# Two helices against a phage-related protein

The surface this binder covers is a mostly helical patch, edged by loops, on a phage-related protein from Fibrobacteraceae. Nonpolar side chains share the patch with arginines, lysines and a few acids. All structures and binding effects here are computed estimates, and none has been tested in an experiment.

The target, possibly one domain of the full protein: MEFIFFPDPQSYDPQRGEFKDQTGDVGKEIKDLSKRHRDLYLRVKTFLEVLLKVSDLTPFLRIEQIYKFPKEYEDLYEMRIPKQARGGVFRIYFCMSLRKLNTLILLCAELKHKTKPMKLETAMQKMKQYKELVKQGVMS

The starting design, an 84-residue minibinder: SEEEFYDLLKTAVDMGDDLKERLKKNEDPKIKSEVTVSGHKLELERDENGNFVFRVDGEVRAKSKDPNEVYKLMLEYIFKMHNQ

The binder's first helix runs past the target's P59, R62, I63, K83 and R43. Its second helix lies along the target's L42, T46, V50 and K53. Changes are always to the binder, and each mutant is built on and compared with the baseline, the best design so far.

## Around the target's R43 and K83

The mutant with K10E, T36D and N68F is predicted to bind far more strongly than the starting design. On the first helix, K10 sits near the target's like-charged K83, whereas E10 forms a salt bridge with it and still touches I63. On the second, F68 extends the asparagine's contact with target L42 to R43. Position 36, on a strand, has no lasting target contact either way. Charge matching and extra nonpolar surface may both help, though their shares can't be separated. All three changes enter the baseline.

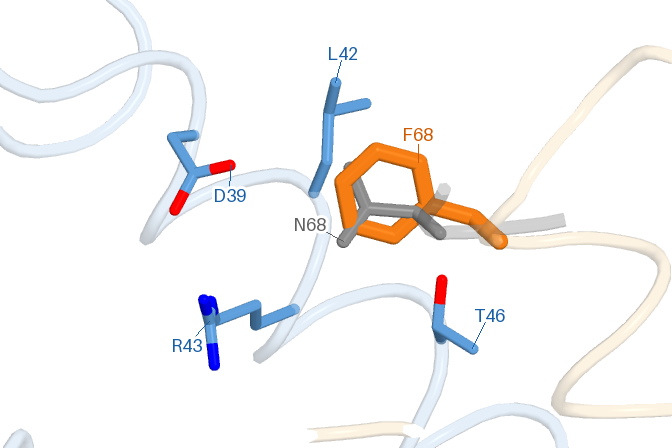
N68F beside target D39, L42, R43 and T46, with the old side chain in gray, the new one in orange and target residues in blue. Throughout, dashed lines are the polar contacts of just the one model drawn; a bond that most other predictions lack is treated as absent in the text.

Predicted binding worsens with Y6D, D17G, F68W and E76M. D6 gains a salt bridge to target R62 and W68 reaches target D39, but G17 and M76 give up salt bridges to target R43 and K53. The binder's E3 and D14 lose theirs too. The losses apparently outweigh the gains, and the baseline stays.

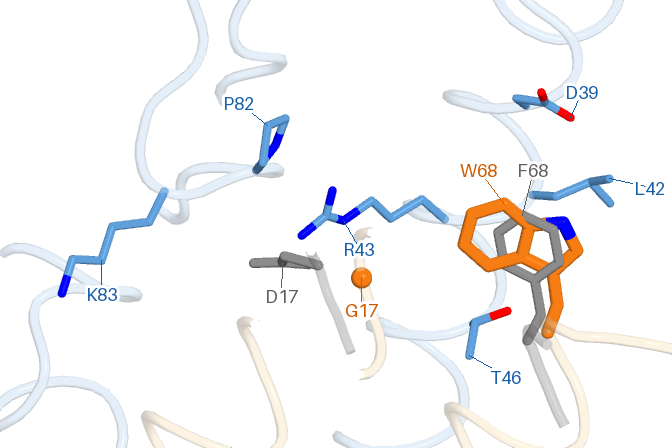
F68W and D17G, with target D39, L42, R43, T46, P82 and K83.

K20L, on the first helix, is computed to be highly favorable. Both side chains rest against the target's R43, but lysine brings a positive charge to an arginine. Leucine probably suits the spot because it covers the arginine's hydrocarbon stem without that repulsion. L20 is carried forward.

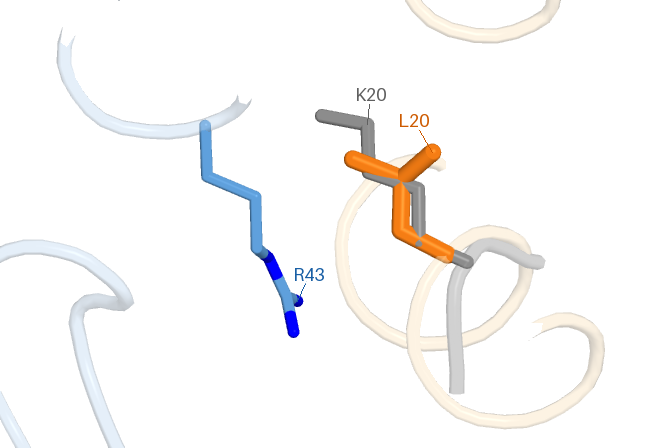
K20L next to the target's R43.

## The target's V50, K53 and V54

E21D, K24E, E76L and F79H together seem to help binding in the model. On the first helix, D21 keeps the salt bridge to target R43 and adds one to R86, although E24 lands near the like-charged D39. On the second, L76 trades a salt bridge to target K53 for nonpolar contact with V50, while still touching the lysine. H79 stays against target V54 and F60 but leaves P59. No change can be credited alone, and all four join the baseline.

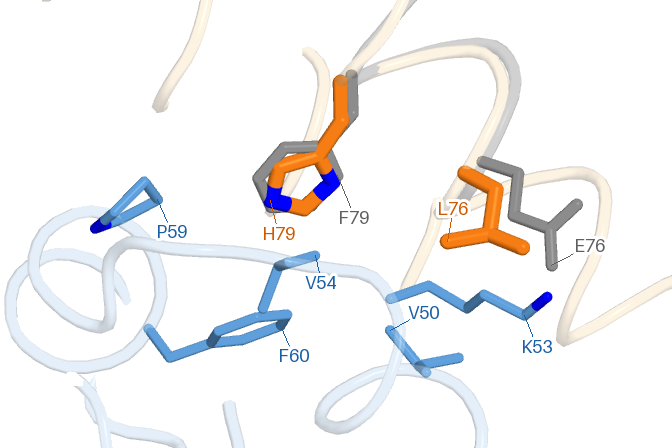
F79H and E76L, with target V50, K53, V54, P59 and F60.

The L76W mutant is predicted to bind about as strongly as the baseline. Tryptophan keeps leucine's contacts with target V50 and K53 and adds a hydrogen bond to the V50 backbone. There appears to be room for a large ring, but no clear reward, so L76 remains.

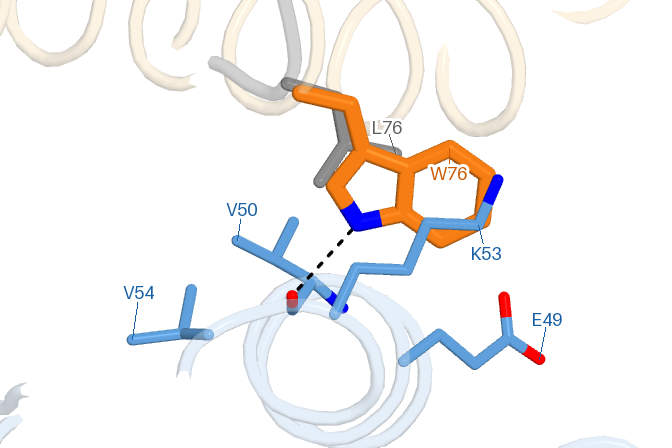
L76W among target E49, V50, K53 and V54.

## From R86 to T46 and F60 on the target

Modeled binding falls sharply with E3N, F5Y and D21Y, all on the first helix. Y5 touches target P59 as phenylalanine does, but N3 loses the salt bridge to R62. Y21 leans on target R86 in place of aspartate's bridges to R43 and R86. Removing acids that face arginines is the likely cost, and the mutant is set aside.

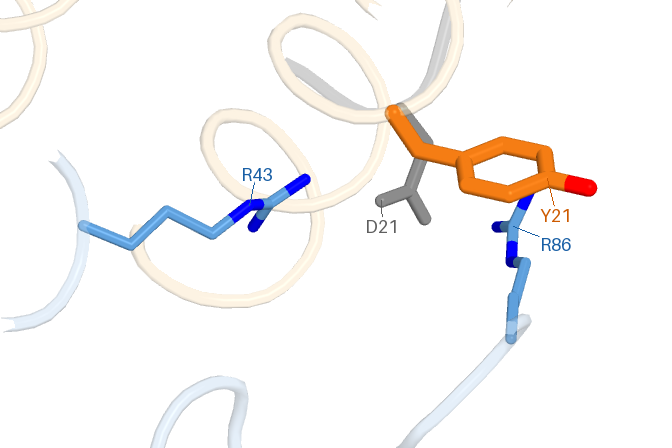
D21Y beside target R43 and R86.

Y71F has essentially no computed effect. This second-helix tyrosine lies against target T46, which phenylalanine only grazes. Neither the hydroxyl nor that close fit seems to add much, and the baseline keeps Y71.

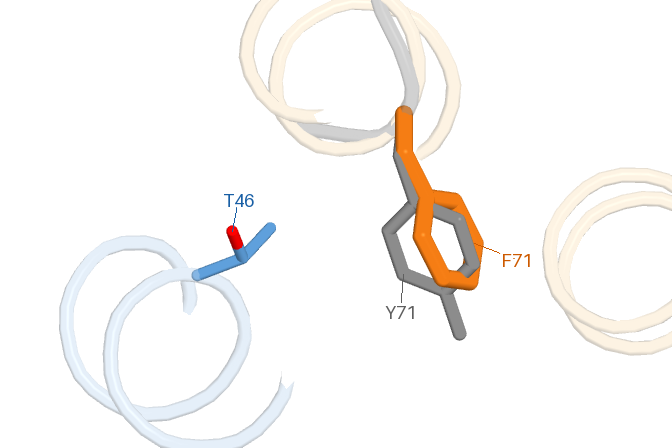
Y71F next to the target's T46.

L9Y, D21Q and L75V appear to hurt predicted binding badly. On the first helix, L9 fits against target P59, F60 and I63, and tyrosine loses I63. On the second, the shorter V75 hardly reaches target V50, which leucine contacts. Neutral Q21 gives up the arginine salt bridges. Looser packing and lost charge pairing could each contribute, and none of these changes is kept.

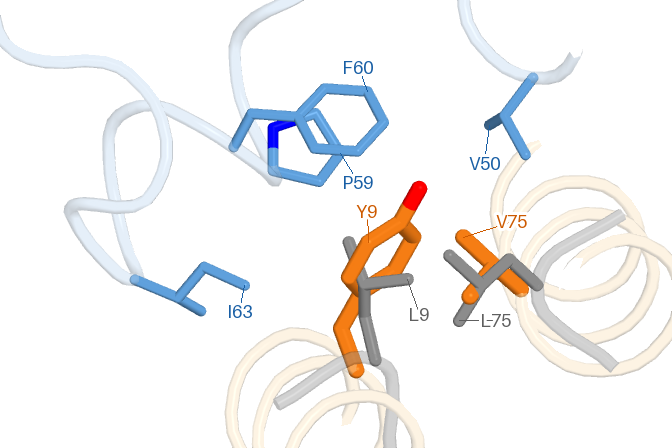
L9Y and L75V, with target V50, P59, F60 and I63.

## Charges along the target's R43 and K53

The L20E mutant is expected to bind far less strongly than the baseline. Glutamate still lies against target R43 and even forms a salt bridge with it, while the binder's Y71 loses touch with target T46. Since leucine outperforms both lysine and glutamate, position 20 seems to need a nonpolar side chain more than an opposite charge. Shielding a carboxylate from water may cost more than the bridge repays. L20 stays.

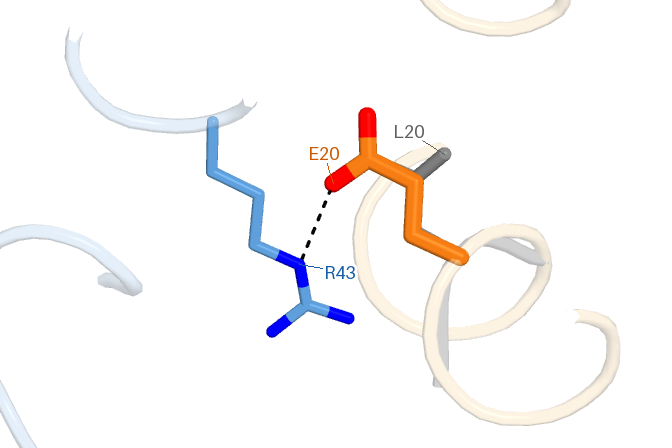
L20E next to the target's R43.

With D17N, E24D and L76Y, predicted binding gets much worse. D17 hydrogen-bonds to target R43 through its own backbone, whereas N17 only brushes R43 and Q65. D24 remains near the like-charged target D39, and Y76 keeps K53 but loses V50. The binder's V13 and D14 also let go of target K83. Both helices seem less well seated, and the baseline is unchanged.

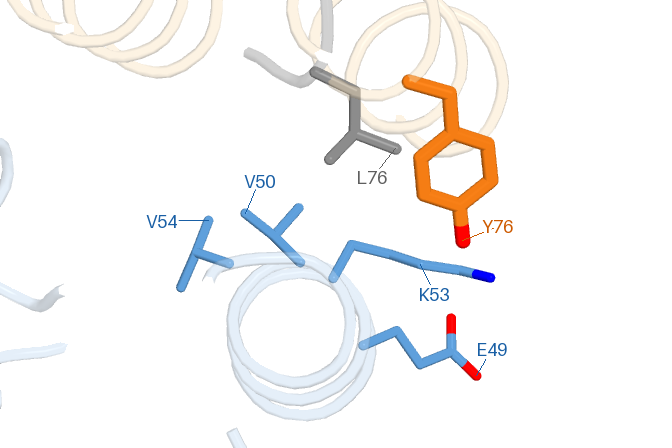
L76Y among target E49, V50, K53 and V54.

E10R, E24D, K72E and L75Y are computed to be strongly unfavorable as a set. R10 hydrogen-bonds to the target's R62 backbone but forfeits the K83 salt bridge, and D24 presses against D39. On the second helix, E72 pairs with target K53 but now faces a like charge in E49, the lysine's former partner. Y75 adds contacts with target F47, F60 and Q65, while the binder's L9 loses F60. The added contacts apparently can't offset the mismatched charges, and the set is dropped.

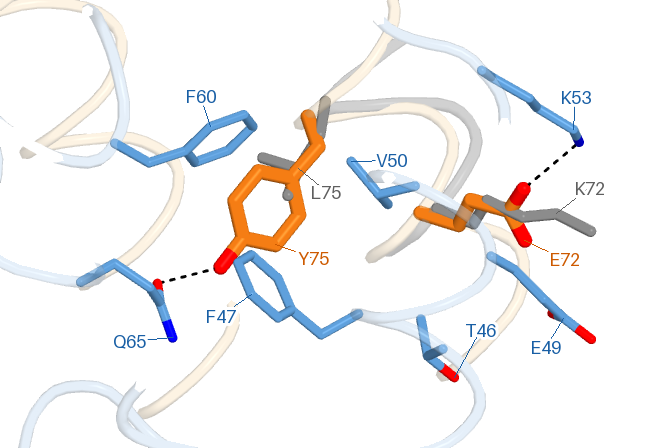
K72E and L75Y, with target T46, F47, E49, V50, K53, F60 and Q65.

## The target faces under each helix

E3D, E10Q, D17S and F68L seem to do great harm to modeled binding. D3 preserves the salt bridge to target R62, and L68 still touches L42 and R43. Q10, however, reduces the K83 salt bridge to a hydrogen bond, and S17 scarcely meets R43. The binder's V13 and D14 lose their target contacts as well. A weaker hold around K83 is a plausible cause, and the baseline stands.

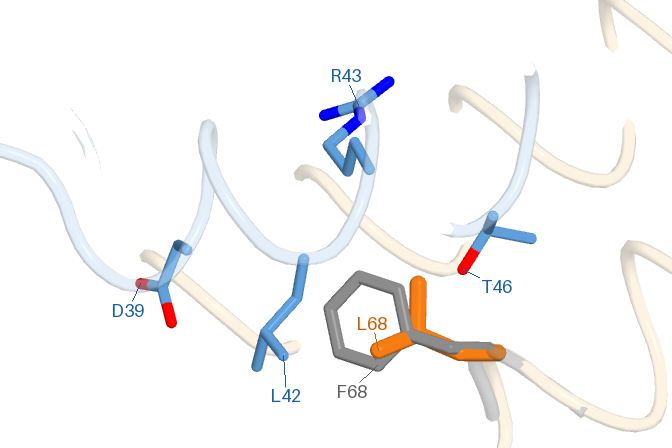
F68L beside target D39, L42, R43 and T46.

The mutant carrying D17N, D21E and L76F is predicted to bind far more weakly than the baseline. The original residues meet target R43, R86, V50 and K53, but the mutant cannot be placed reliably on the target, so contacts offer no explanation. It is not carried forward.

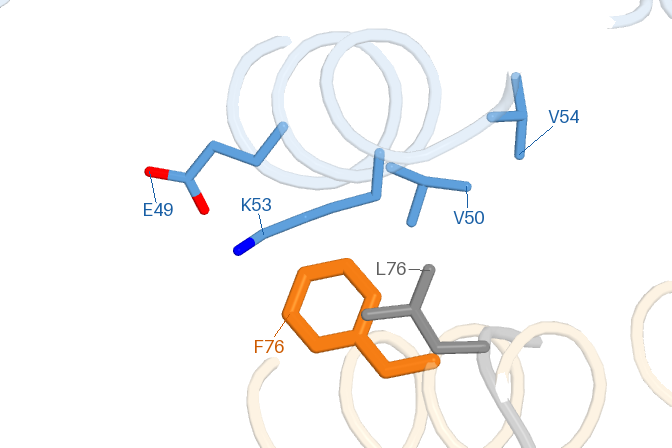
L76F, with target E49, V50, K53 and V54.

Computed binding drops steeply with E3D, Y6L and Y71E. L6 keeps tyrosine's contacts with target P59 and R62, but the shorter D3 hardly reaches R62. E71 still touches target T46, now with a charge in place of a ring. Elsewhere, the binder's D14 and D21 lose their bridges to target K83 and R43. The damage may come from this wider loosening, and the changes are discarded.

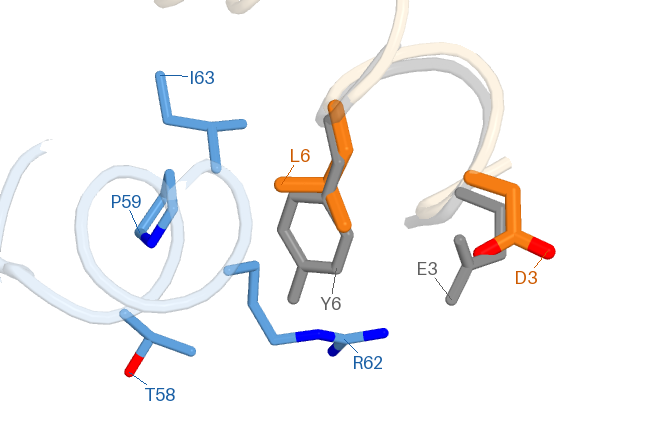
Y6L and E3D, with target T58, P59, R62 and I63.

F5I, K25E, F68Q and K72N are unfavorable in the prediction. E25 removes a positive charge near target R86 but makes little contact, and I5 comes away from P59. Q68 keeps target L42 and hydrogen-bonds to T46 but leaves R43, while N72 loses the E49 salt bridge. New contacts from the binder's E24 and H79 do not seem to compensate, so the baseline holds.

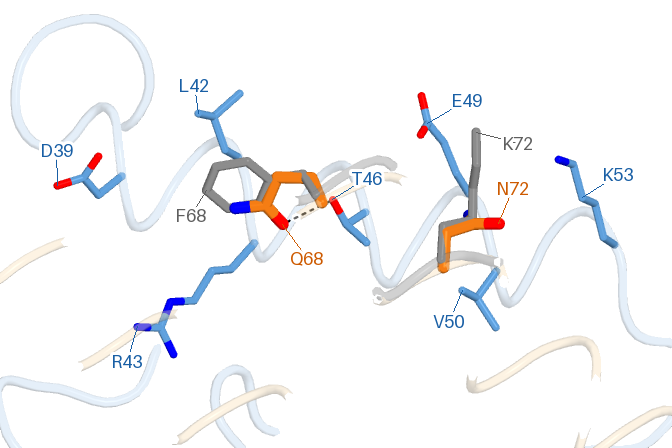
F68Q and K72N, with target D39, L42, R43, T46, E49, V50 and K53.

## The target's I63 and its neighbors

E10W, L20V, D21Y and L76I look very damaging to predicted binding. W10 stays on target I63 but cannot form the K83 salt bridge, and the binder's D14 loses its bridge too. V20 still touches target R43, Y21 swaps its salt bridges for packing and a hydrogen bond at R86, and I76 loses V50. Rings appear to be poor substitutes for these acids, though the other changes may share the blame. None is kept.

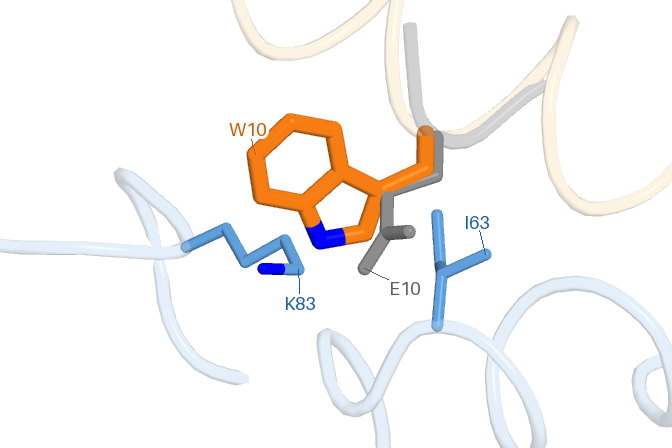
E10W beside target I63 and K83.

The Y6V mutant is predicted to bind about as well as the baseline. Valine, early in the first helix, keeps contact with target R62 and gives up P59. The tyrosine ring therefore seems dispensable, but with no clear gain Y6 stays.

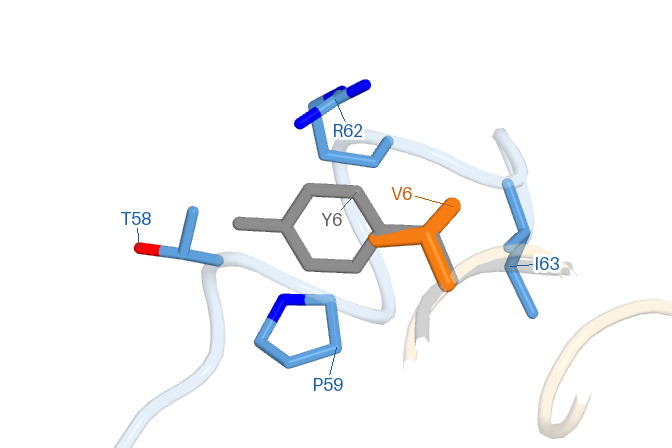
Y6V, with target T58, P59, R62 and I63.

## The whole interface

The best design overall carries K10E, K20L, E21D, K24E, T36D, N68F, E76L and F79H. It is predicted to bind far more strongly than the starting design, with a confidently modeled interface.

Its sequence: SEEEFYDLLETAVDMGDDLLDRLEKNEDPKIKSEVDVSGHKLELERDENGNFVFRVDGEVRAKSKDPFEVYKLMLLYIHKMHNQ

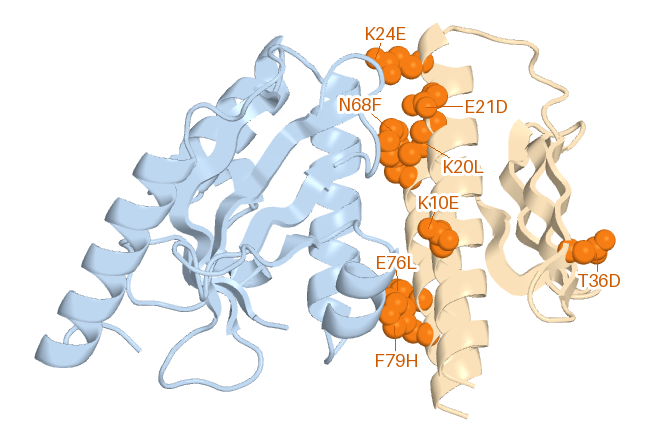
The final complex, with the target in pale blue, the binder in pale orange and side chains that differ from the start as orange spheres.

The predictions favor a first helix that offers acids to the target's basic residues: E3 to R62, E10 and D14 to K83, and D21 to R43 and R86, with D17 also beside R43. Between them they favor nonpolar side chains, with L9 and V13 around target I63 and leucine at position 20 against R43. On the second helix, the favored arrangement has F68 over target L42 and R43, K72 paired with E49, L75 and L76 on V50, and H79 against V54 and F60.

Position 20 has the clearest evidence, since it was changed alone, and most other preferences are inferred from combined changes. Valine at 6, phenylalanine at 71 and tryptophan at 76 are each tolerated without a predicted gain. The models argue against lysine or glutamate at position 20 and, less directly, against removing the acids at 10, 17 and 21 or giving up contact with the target's V50.